The target is a putative endonuclease from Paraperlucidibaca, or possibly one domain of it. The site spans two helices and the short loop between them, where leucines and alanines lie among charged side chains. The binder is a nanobody, numbered sequentially along its chain rather than by an antibody convention. Every structure and outcome described here is computed, not measured.

Target sequence: MAVWSVYLLLCHGQRIYTGVSTDVARRVAQHERGTGAKFTRAHTPIALLGTTTCASRGEALRLEHRIKQLSPDAKRALALSWQSGLAPESPSDTPHKHAPPAP

Starting nanobody: DVQLVESGGGLVQAGGSLRLSCAASGFTFSKYVMYWGRQAPGKGREWVSGINPSGDNTAYASSVKGRFTISRDNAKNTLYLQMNNLKPEDTALYYCVKLPGVEELLRLSRGPFEYWGQGTQVTVSS

The two are predicted to dock like this:
């Protein structure tokens, strides 16, 4: 079962890219290589600000849409409450935790 | 109703310090990201510093990093900004902002998503 996430990527010019993915690490690498999106080719990535997991693809797309309506300042601040890494694992007793995904 | 009331501003000489407070009410303060912004006369609004709900993750604009410290006291529903080594270019109206959570973003059909205080004036003389 694929896990959909919304992520916020800080780019040059203090611009914030909002995206969705089932494999944020791979998607960020595509952005860094220039094979991701027109936005991130024009405004190269600096840092992954954070990720948040969603219950479904539909929820991730809805959340992405709503976040895109926020100011860049609000997007930057919002990421402070999100997961700032790609694999924050708790001990093995925590079921349903996202692992680095297979394709 | 969300209310945000800033205080602690004033006139201070360059190199001095001030501590700003933002008293919050009308929502569960400990659940939300907060940030400070400022607006100098005749200029647009500028992001200064933000803090997550628990207070253990913070961020700063490059112009204030090392001089300003954001903090919060969730028991007192209060956001703080400690400002040290103040410069004339820090002169501005400082305001705090409440951001929506993910749940609010998914639930609400329209904004406002961000709530703003009225601000407190900081004036730094050379």
């Amino acid at each position: 079962m694929a896990v959909w996430s919304v992520y916020l990527l800080l780019c040059h010019g203090q611009r914030i890219y909002t995206g969705v993915s089932t494999d944020v690490a791979r998607r960020v690498a595509q952005h860094e290589r220039g094979t991701g999106a027109k936005f991130t080719r024009a405004h190269t990535p600096i840092a992954l600000l954070g990720t948040t997991t969603c219950a479904s693809r539909g929820e991730a797309l809805r959340l992405e849409h709503r976040i895109k309506q926020l100011s860049p300042d609000a997007k930057r601040a919002l990421a402070l409450s999100w997961q700032s890494g790609l694999a924050p694992e708790s001990p093995s007793d925590t079921p349903h935790k996202h692992a680095p995904p297979a394709p | 109703d969300v209310q945000l009331v800033e205080s602690g501003g004033g006139l201070v000489q360059a190199g001095g310090s001030l501590r700003l407070s933002c008293a919050a009410s009308g929502f569960t303060f400990s659940k939300y990201v907060m940030y400070w912004g400022r607006q100098a006369p005749g200029k647009g609004r500028e992001w200064v510093s933000g803090i997550n709900p628990s207070g253990d993750n913070t961020a700063y604009a490059s112009s204030v990093k090392g001089r300003f410290t954001i903090s919060r006291d969730n028991a007192k529903n209060t956001l703080y900004l400690q400002m040290n080594n103040l410069k004339p270019e820090d002169t501005a109206l400082y305001y705090c902002v409440k951001l929506p959570g993910v749940e609010e973003l998914l639930r609400l059909s329209r904004g406002p998503f961000e709530y703003w205080g009225q601000g407190t004036q900081v004036t730094v003389s050379s």

Initially, the binder's CDR3 reaches from the target's E59–Q69 helix to its D73–S81 helix, while CDR1, CDR2 and framework residue W47 meet the latter. Every change is made in the binder, and each trial is compared with the parent, the best design so far.

Trial 1 makes N57R, E103R and S109D. N57, in CDR2, hydrogen-bonds to the backbone of target L80; in CDR3, E103 has no lasting contact and S109 grazes target R66. The variant is predicted to be on par with the parent, which stays. R57 adds bonds to the target backbone at A79 and W82, but these may only repay the cost of ordering a long, flexible side chain.

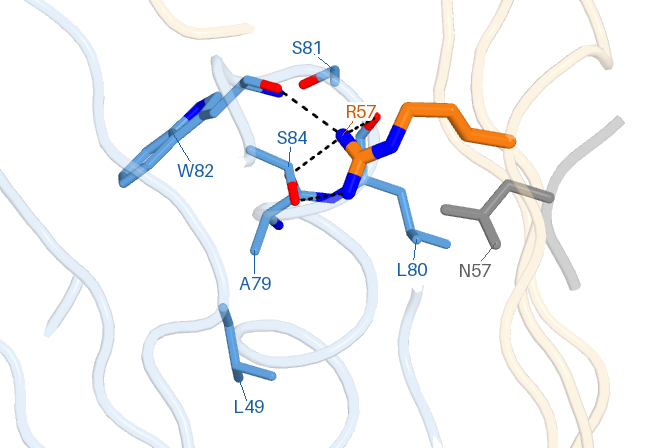
N57R near target A79, L80 and W82, with the old side chain gray, the new orange and target residues blue. Dashes in these pictures mark polar contacts in a single prediction; the text counts only contacts that most of the models share.

Trial 2 makes P100A and L108W in CDR3. P100 brushes target L78, and L108 forms a backbone hydrogen bond with target R66. Predicted affinity is neither gained nor lost. The binder adopts a different pose, with W108 free of the target, so the tie says little about either residue's fit in the original arrangement.

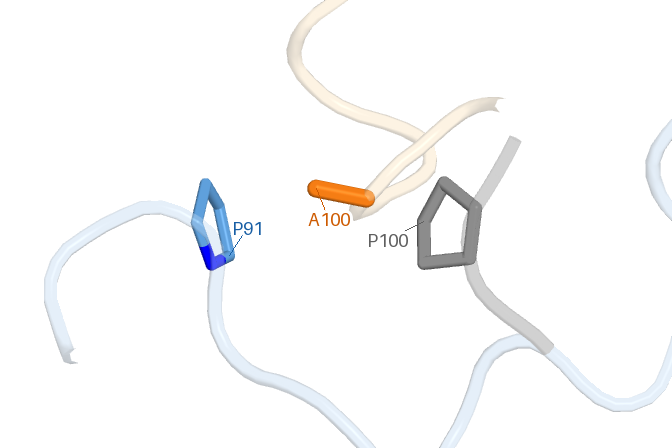
P100A near target P91, with the old binder laid onto the new pose.

Trial 3 makes V33L and A59I. V33, in CDR1, rests against target A77 and S81; A59, in CDR2, lies against target L80. The probable result is a large loss of affinity. No reliable pose emerges. Both changes add bulk against one helix, so crowding is plausible, though neither can be singled out.

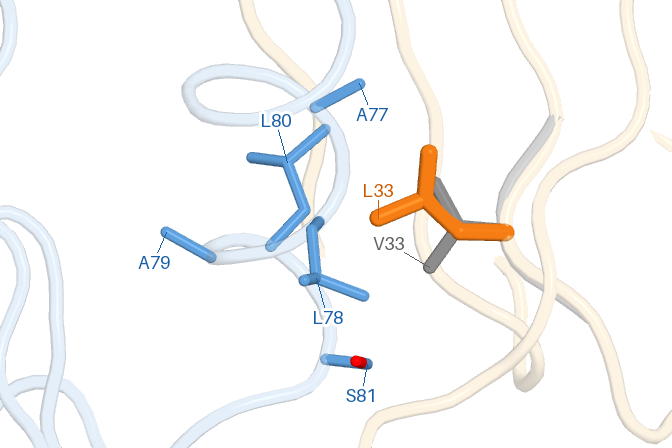
V33L beside target A77 and S81, with the variant laid onto the parent's pose.

Trial 4 makes I51L, L106I and L108F. I51 skims target L80, L106 lies against target E59, R62 and L63, and L108 bonds to R66. The variant is expected to bind about as tightly as the parent. I106 retains E59 and L63, and F108 preserves the R66 bond, consistent with an interaction that uses the binder's main chain.

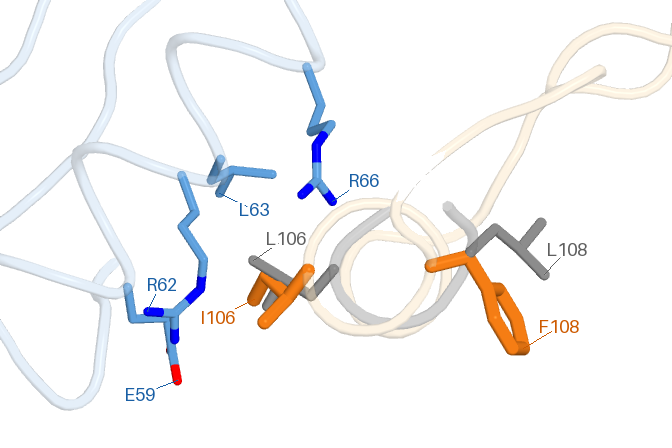
L106I and L108F with target E59, R62, L63 and R66.

Trial 5 makes V33I, P100L and L105D. V33 meets target A77 and S81, and P100 brushes L78. L105, in CDR3, sits against target L63 and R66 and forms a backbone hydrogen bond with the latter. With these changes, modelled binding is weakened. The pose shifts and D105 disengages, although binder R107 gains a salt bridge to target E59. An aspartate probably cannot replace leucine's nonpolar contact, even beside an arginine.

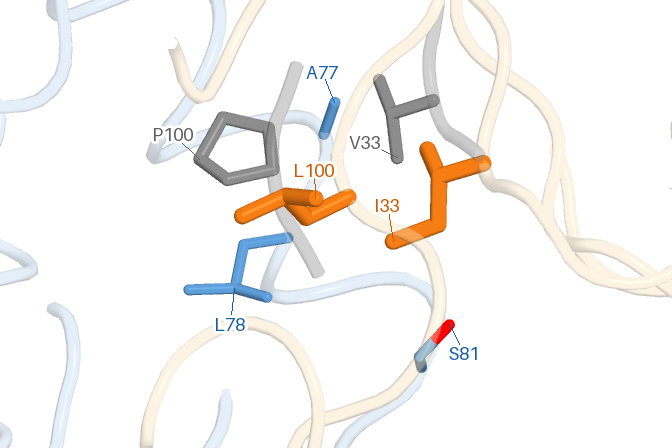
V33I and P100L with target A77, L78 and S81.

Trial 6 makes V33Y and L105E, again replacing the valine at target A77 and S81 and the leucine at L63 and R66. Taken together, they are predicted to make binding far weaker. The complex has no dependable pose. Either the ring at 33 or the charge at 105 could be responsible.

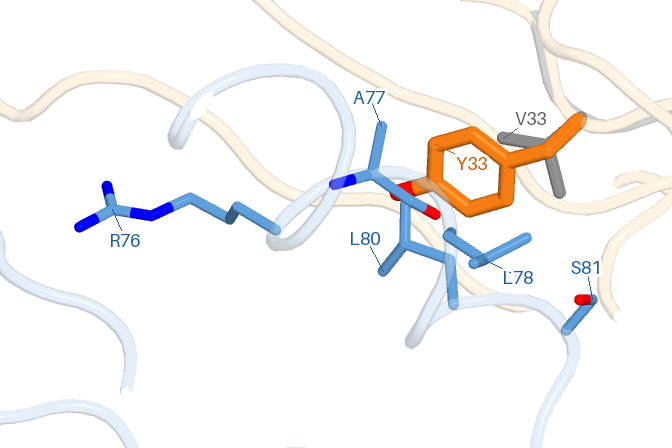
V33Y near target A77, L80 and S81, with the variant laid onto the parent's pose.

Trial 7 makes V33W, N52F and L108S. Besides V33 and the R66-bonding L108, this alters N52, a CDR2 residue lying against target L80. The variant is likely a poorer binder than the parent, by prediction. S108 keeps its bond, but the pose shifts, and binder P53 and N57 lose their holds on target S81 and L80. The new rings may push CDR2 off the helix.

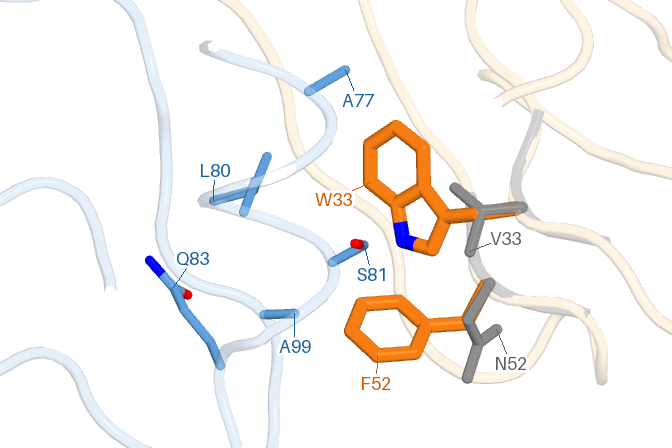
V33W and N52F near target A77, L80 and S81, with the old binder laid onto the new pose.

Trial 8 makes N57M and V102M. N57 bonds to the backbone of target L80, and V102, in CDR3, touches target L63 and W82. Computed affinity is essentially unaltered. M102 keeps both partners, suggesting room for a longer nonpolar chain. M57 gives up the hydrogen bond, which therefore appears dispensable in this combination.

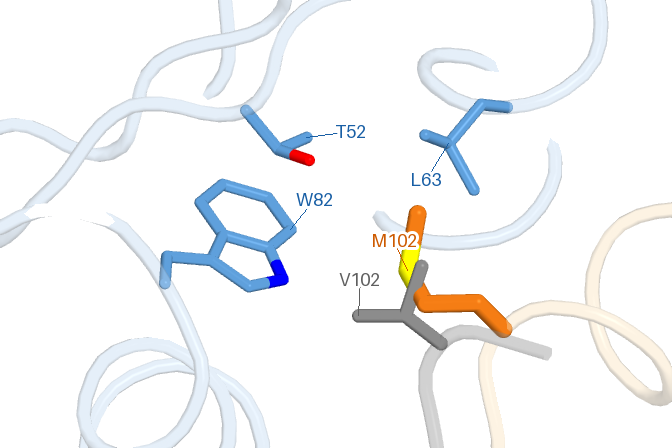
V102M with target T52, L63 and W82.

Trial 9 makes E103R, L106S and S109A. E103 is free of the target, L106 covers its E59, R62 and L63, and S109 grazes R66. The prediction is a loss of affinity. S106 only skims that surface, and binder L105 no longer lies against R66. Lost nonpolar contact at 106 is the likeliest cause, since isoleucine there and E103R each appeared in neutral trials.

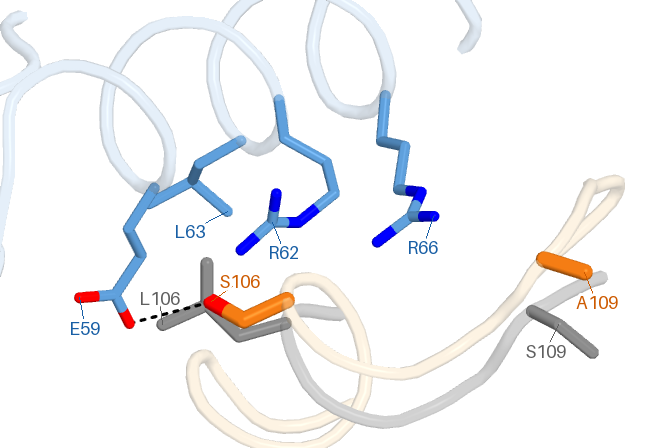
L106S and S109A with target E59, R62, L63 and R66.

Trial 10 makes P100M and F113G in CDR3. P100 brushes target L78, and F113 rests on target L70. The variant is predicted to bind more tightly and becomes the parent. Neither new residue makes much contact, but binder R110 and G111 gain backbone hydrogen bonds with target R66, and L105 reaches L78. Removing a rigid proline and a bulky ring may let the loop settle closer; their shares cannot be separated.

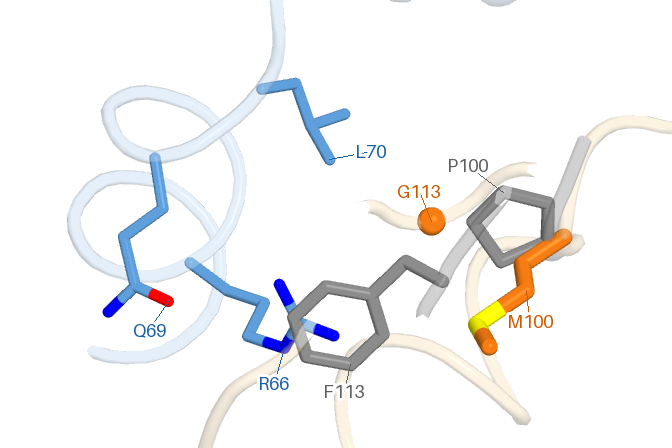
F113G and P100M with target R66, Q69 and L70.

Trial 11 makes L105H and S109Q. L105 now lies against target R66, L70 and L78, with its backbone bond to R66, while S109 lightly meets R66 and Q69. Modelled binding is greatly weakened. H105 still touches R66 and L70 but loses L78, and binder L108 loses its R66 bond. Like the acids tried earlier, histidine is probably too polar for this leucine-lined surface.

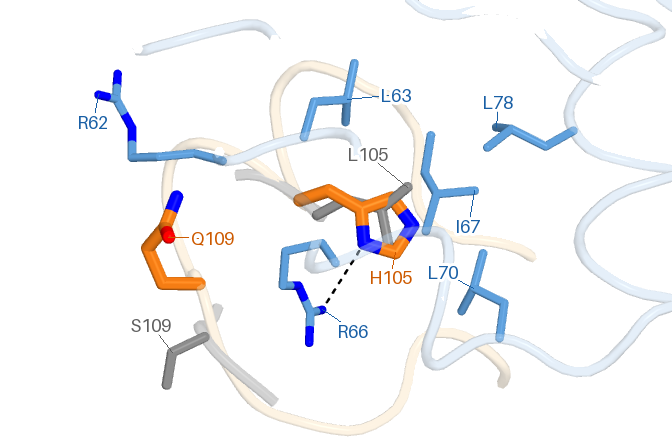
L105H and S109Q near target R62, R66, L70 and L78.

Trial 12 makes Y35N, N57D and L108V. Y35, in CDR1, lies against target D73 and A77; N57 and L108 bond to target L80 and R66. This variant is expected to bind far less tightly than the parent. No trustworthy pose is found, leaving the cause open. One possibility is that aspartate at 57 is unwelcome near the backbone carbonyls that end the helix.

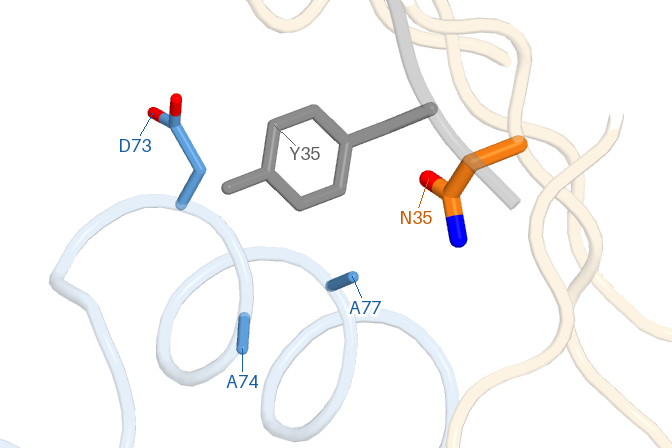
Y35N with target D73, A74 and A77.

Trial 13 makes S109E and R110P. S109 grazes target R66 and Q69, and R110 forms a backbone bond with R66. The predicted result is a poorer binder. E109 acquires a backbone bond to R66, but P110 loses contact, and binder L105 leaves target L70 and L78. Proline's restricted backbone may reshape the loop at this point.

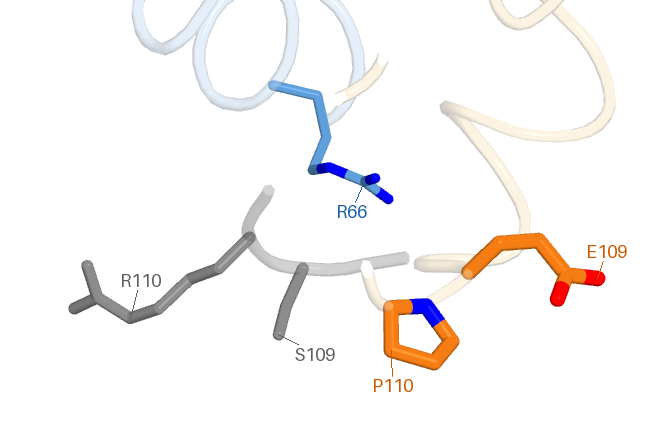
S109E and R110P near target R66, with the old binder laid onto the new pose.

Trial 14 makes L99Y and E114I in CDR3. L99 sits against target A74, A77 and L78; E114 hydrogen-bonds to target S71 and touches A74. Predicted affinity falls sharply, and the binder cannot be placed with confidence. Tyrosine may be too large for this surface, and isoleucine cannot reproduce a glutamate side chain's hydrogen bonding.

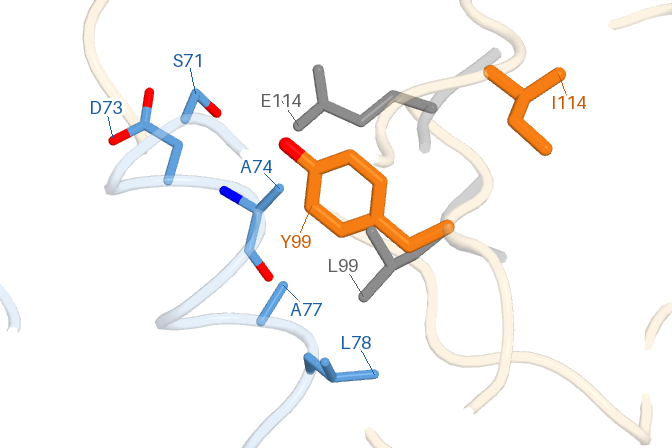
L99Y and E114I near target S71, A74, A77 and L78, with the variant laid onto the parent's pose.

Trial 15 makes L99V and R107S. L99 has the same partners, target A74, A77 and L78, while R107 has no persistent contact. The prediction is a gain in affinity, and both changes are carried forward. V99 keeps A74 and L78, binder V33 and Y35 gain contacts on that helix, and E114 bonds to the backbone of target S71. Although L105 loses L78 and R110 its R66 bond, the shorter valine may permit closer seating. S107 remains clear of the target.

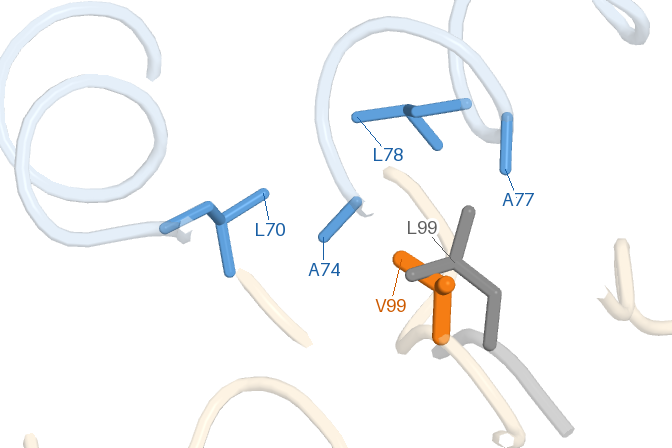
L99V with target L70, A74, A77 and L78.

Trial 16 makes Y35R, S54R and S109P. Y35 lies against target D73, A74 and A77, S54 in CDR2 is unengaged, and S109 grazes target R66. The variant is computed to bind more tightly and becomes the parent. P109 gains a backbone bond with target Q69, and binder W47 one with D73. Proline may stabilize a useful turn. R35 only brushes D73 and A77, and R54 stays unengaged, so direct contacts do not explain any benefit from the arginines.

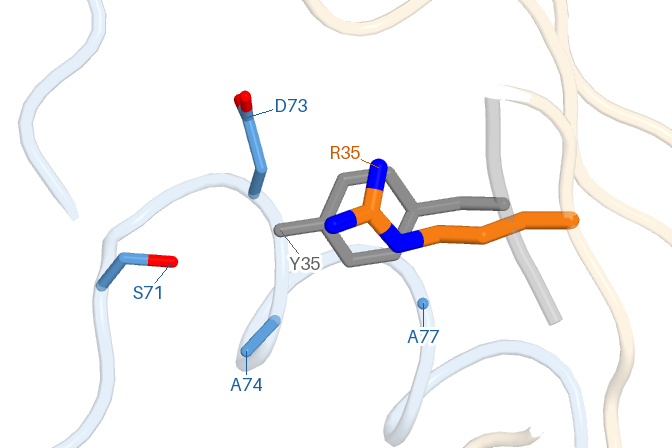
Y35R with target S71, D73, A74 and A77.

Trial 17 makes G111T and G113S. G111 forms a backbone bond with target R66, and G113 lightly touches R66 and L70. Modelled binding is strongly weakened. T111 bonds to target Q69 instead, displacing or at least coinciding with the loss of P109's bond there, while S113 loses contact. The loop may depend on glycine's small size or backbone freedom.

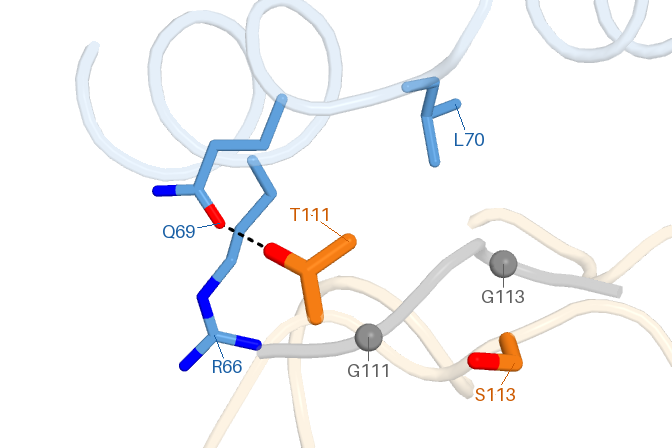
G111T and G113S with target R66, Q69 and L70.

Trial 18 makes A59L and G113V. A59 now only skims target L80, and G113 skims R66 and L70. The variant is predicted to bind far less tightly. L59 meets target R76 and L80, and V113 meets L70, but binder W47, P109 and R110 lose their backbone bonds. The added bulk seems to prop the interface open.

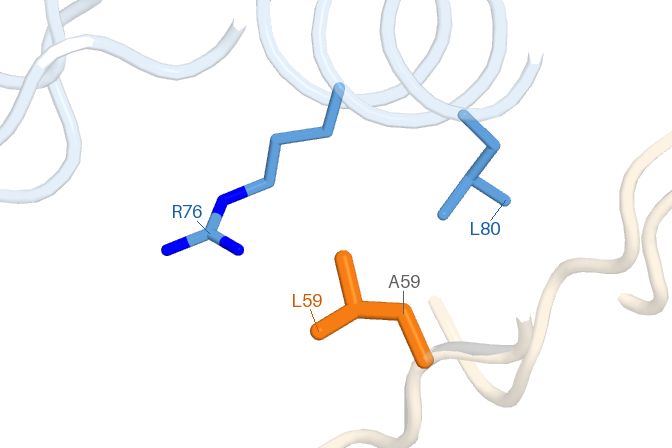
A59L near target R76 and L80, with the old binder laid onto the new pose.

Trial 19 makes P109A and G113P. P109 bonds to target Q69, and G113 lies lightly against R66 and L70. The expected result is a much poorer binder. P113 touches L70, but A109 disengages, and binder R110 and G111 lose their bonds to R66. Moving the proline probably disturbs the loop shape that presents those backbone groups.

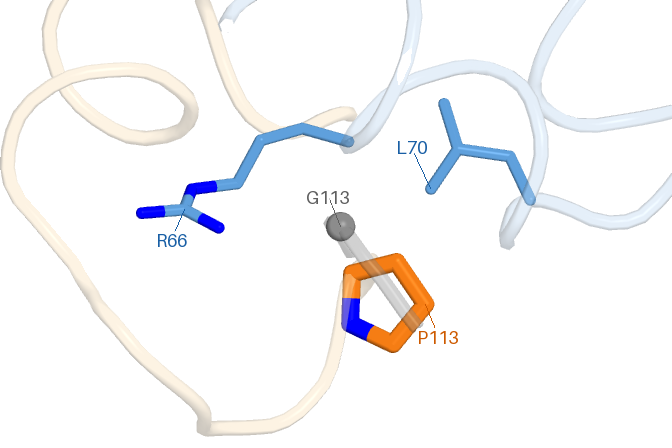
G113P with target R66 and L70.

The best design overall comes from trial 16 and carries Y35R, S54R, L99V, P100M, R107S, S109P and F113G. It has a confidently modelled interface and is predicted to bind far better than the starting nanobody.

Final nanobody: DVQLVESGGGLVQAGGSLRLSCAASGFTFSKYVMRWGRQAPGKGREWVSGINPRGDNTAYASSVKGRFTISRDNAKNTLYLQMNNLKPEDTALYYCVKVMGVEELLSLPRGPGEYWGQGTQVTVSS

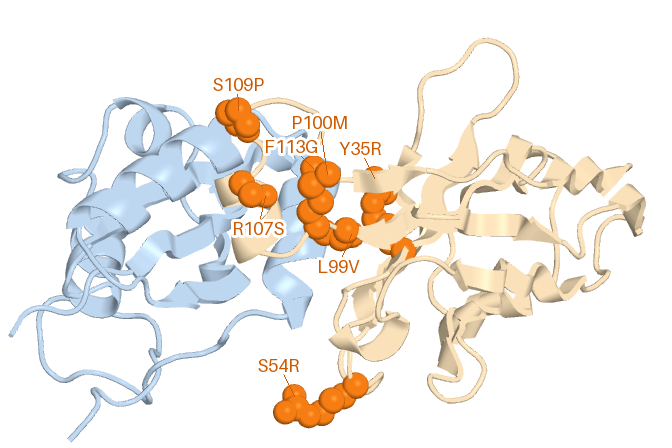
The final complex, with the target pale blue, the binder pale orange and side chains that differ from the start as orange spheres.

On this target, the predictions favor a CDR3 that offers its backbone to R66, through binder positions 105, 108, 110 and 111, and to Q69, through 109. Proline at 109 and glycines at 111 and 113 suit that arrangement. Nonpolar side chains supply the rest of this loop's main grip: leucine at 105 against target R66, L70 and L78, leucine or isoleucine at 106 against E59 and L63, and valine or methionine at 102 against L63 and W82.

Along the target's A77–S81 stretch, they favor compact binder residues, with valine at 33 and 99, and alanine retained at 59. Binder N52, P53 and N57 meet the end of this helix, W47 holds target D73, R76 and A77, and E114 covers A74.

The predictions disfavor polar replacements at 105 and 106, larger residues at 33 and 59, tyrosine at 99, proline at 110, and replacing the glycines at 111 and 113. Each was tested alongside other changes, so these are tendencies rather than isolated effects. Throughout, added side-chain contact appears to count for less than letting the binder's backbone sit close to the target.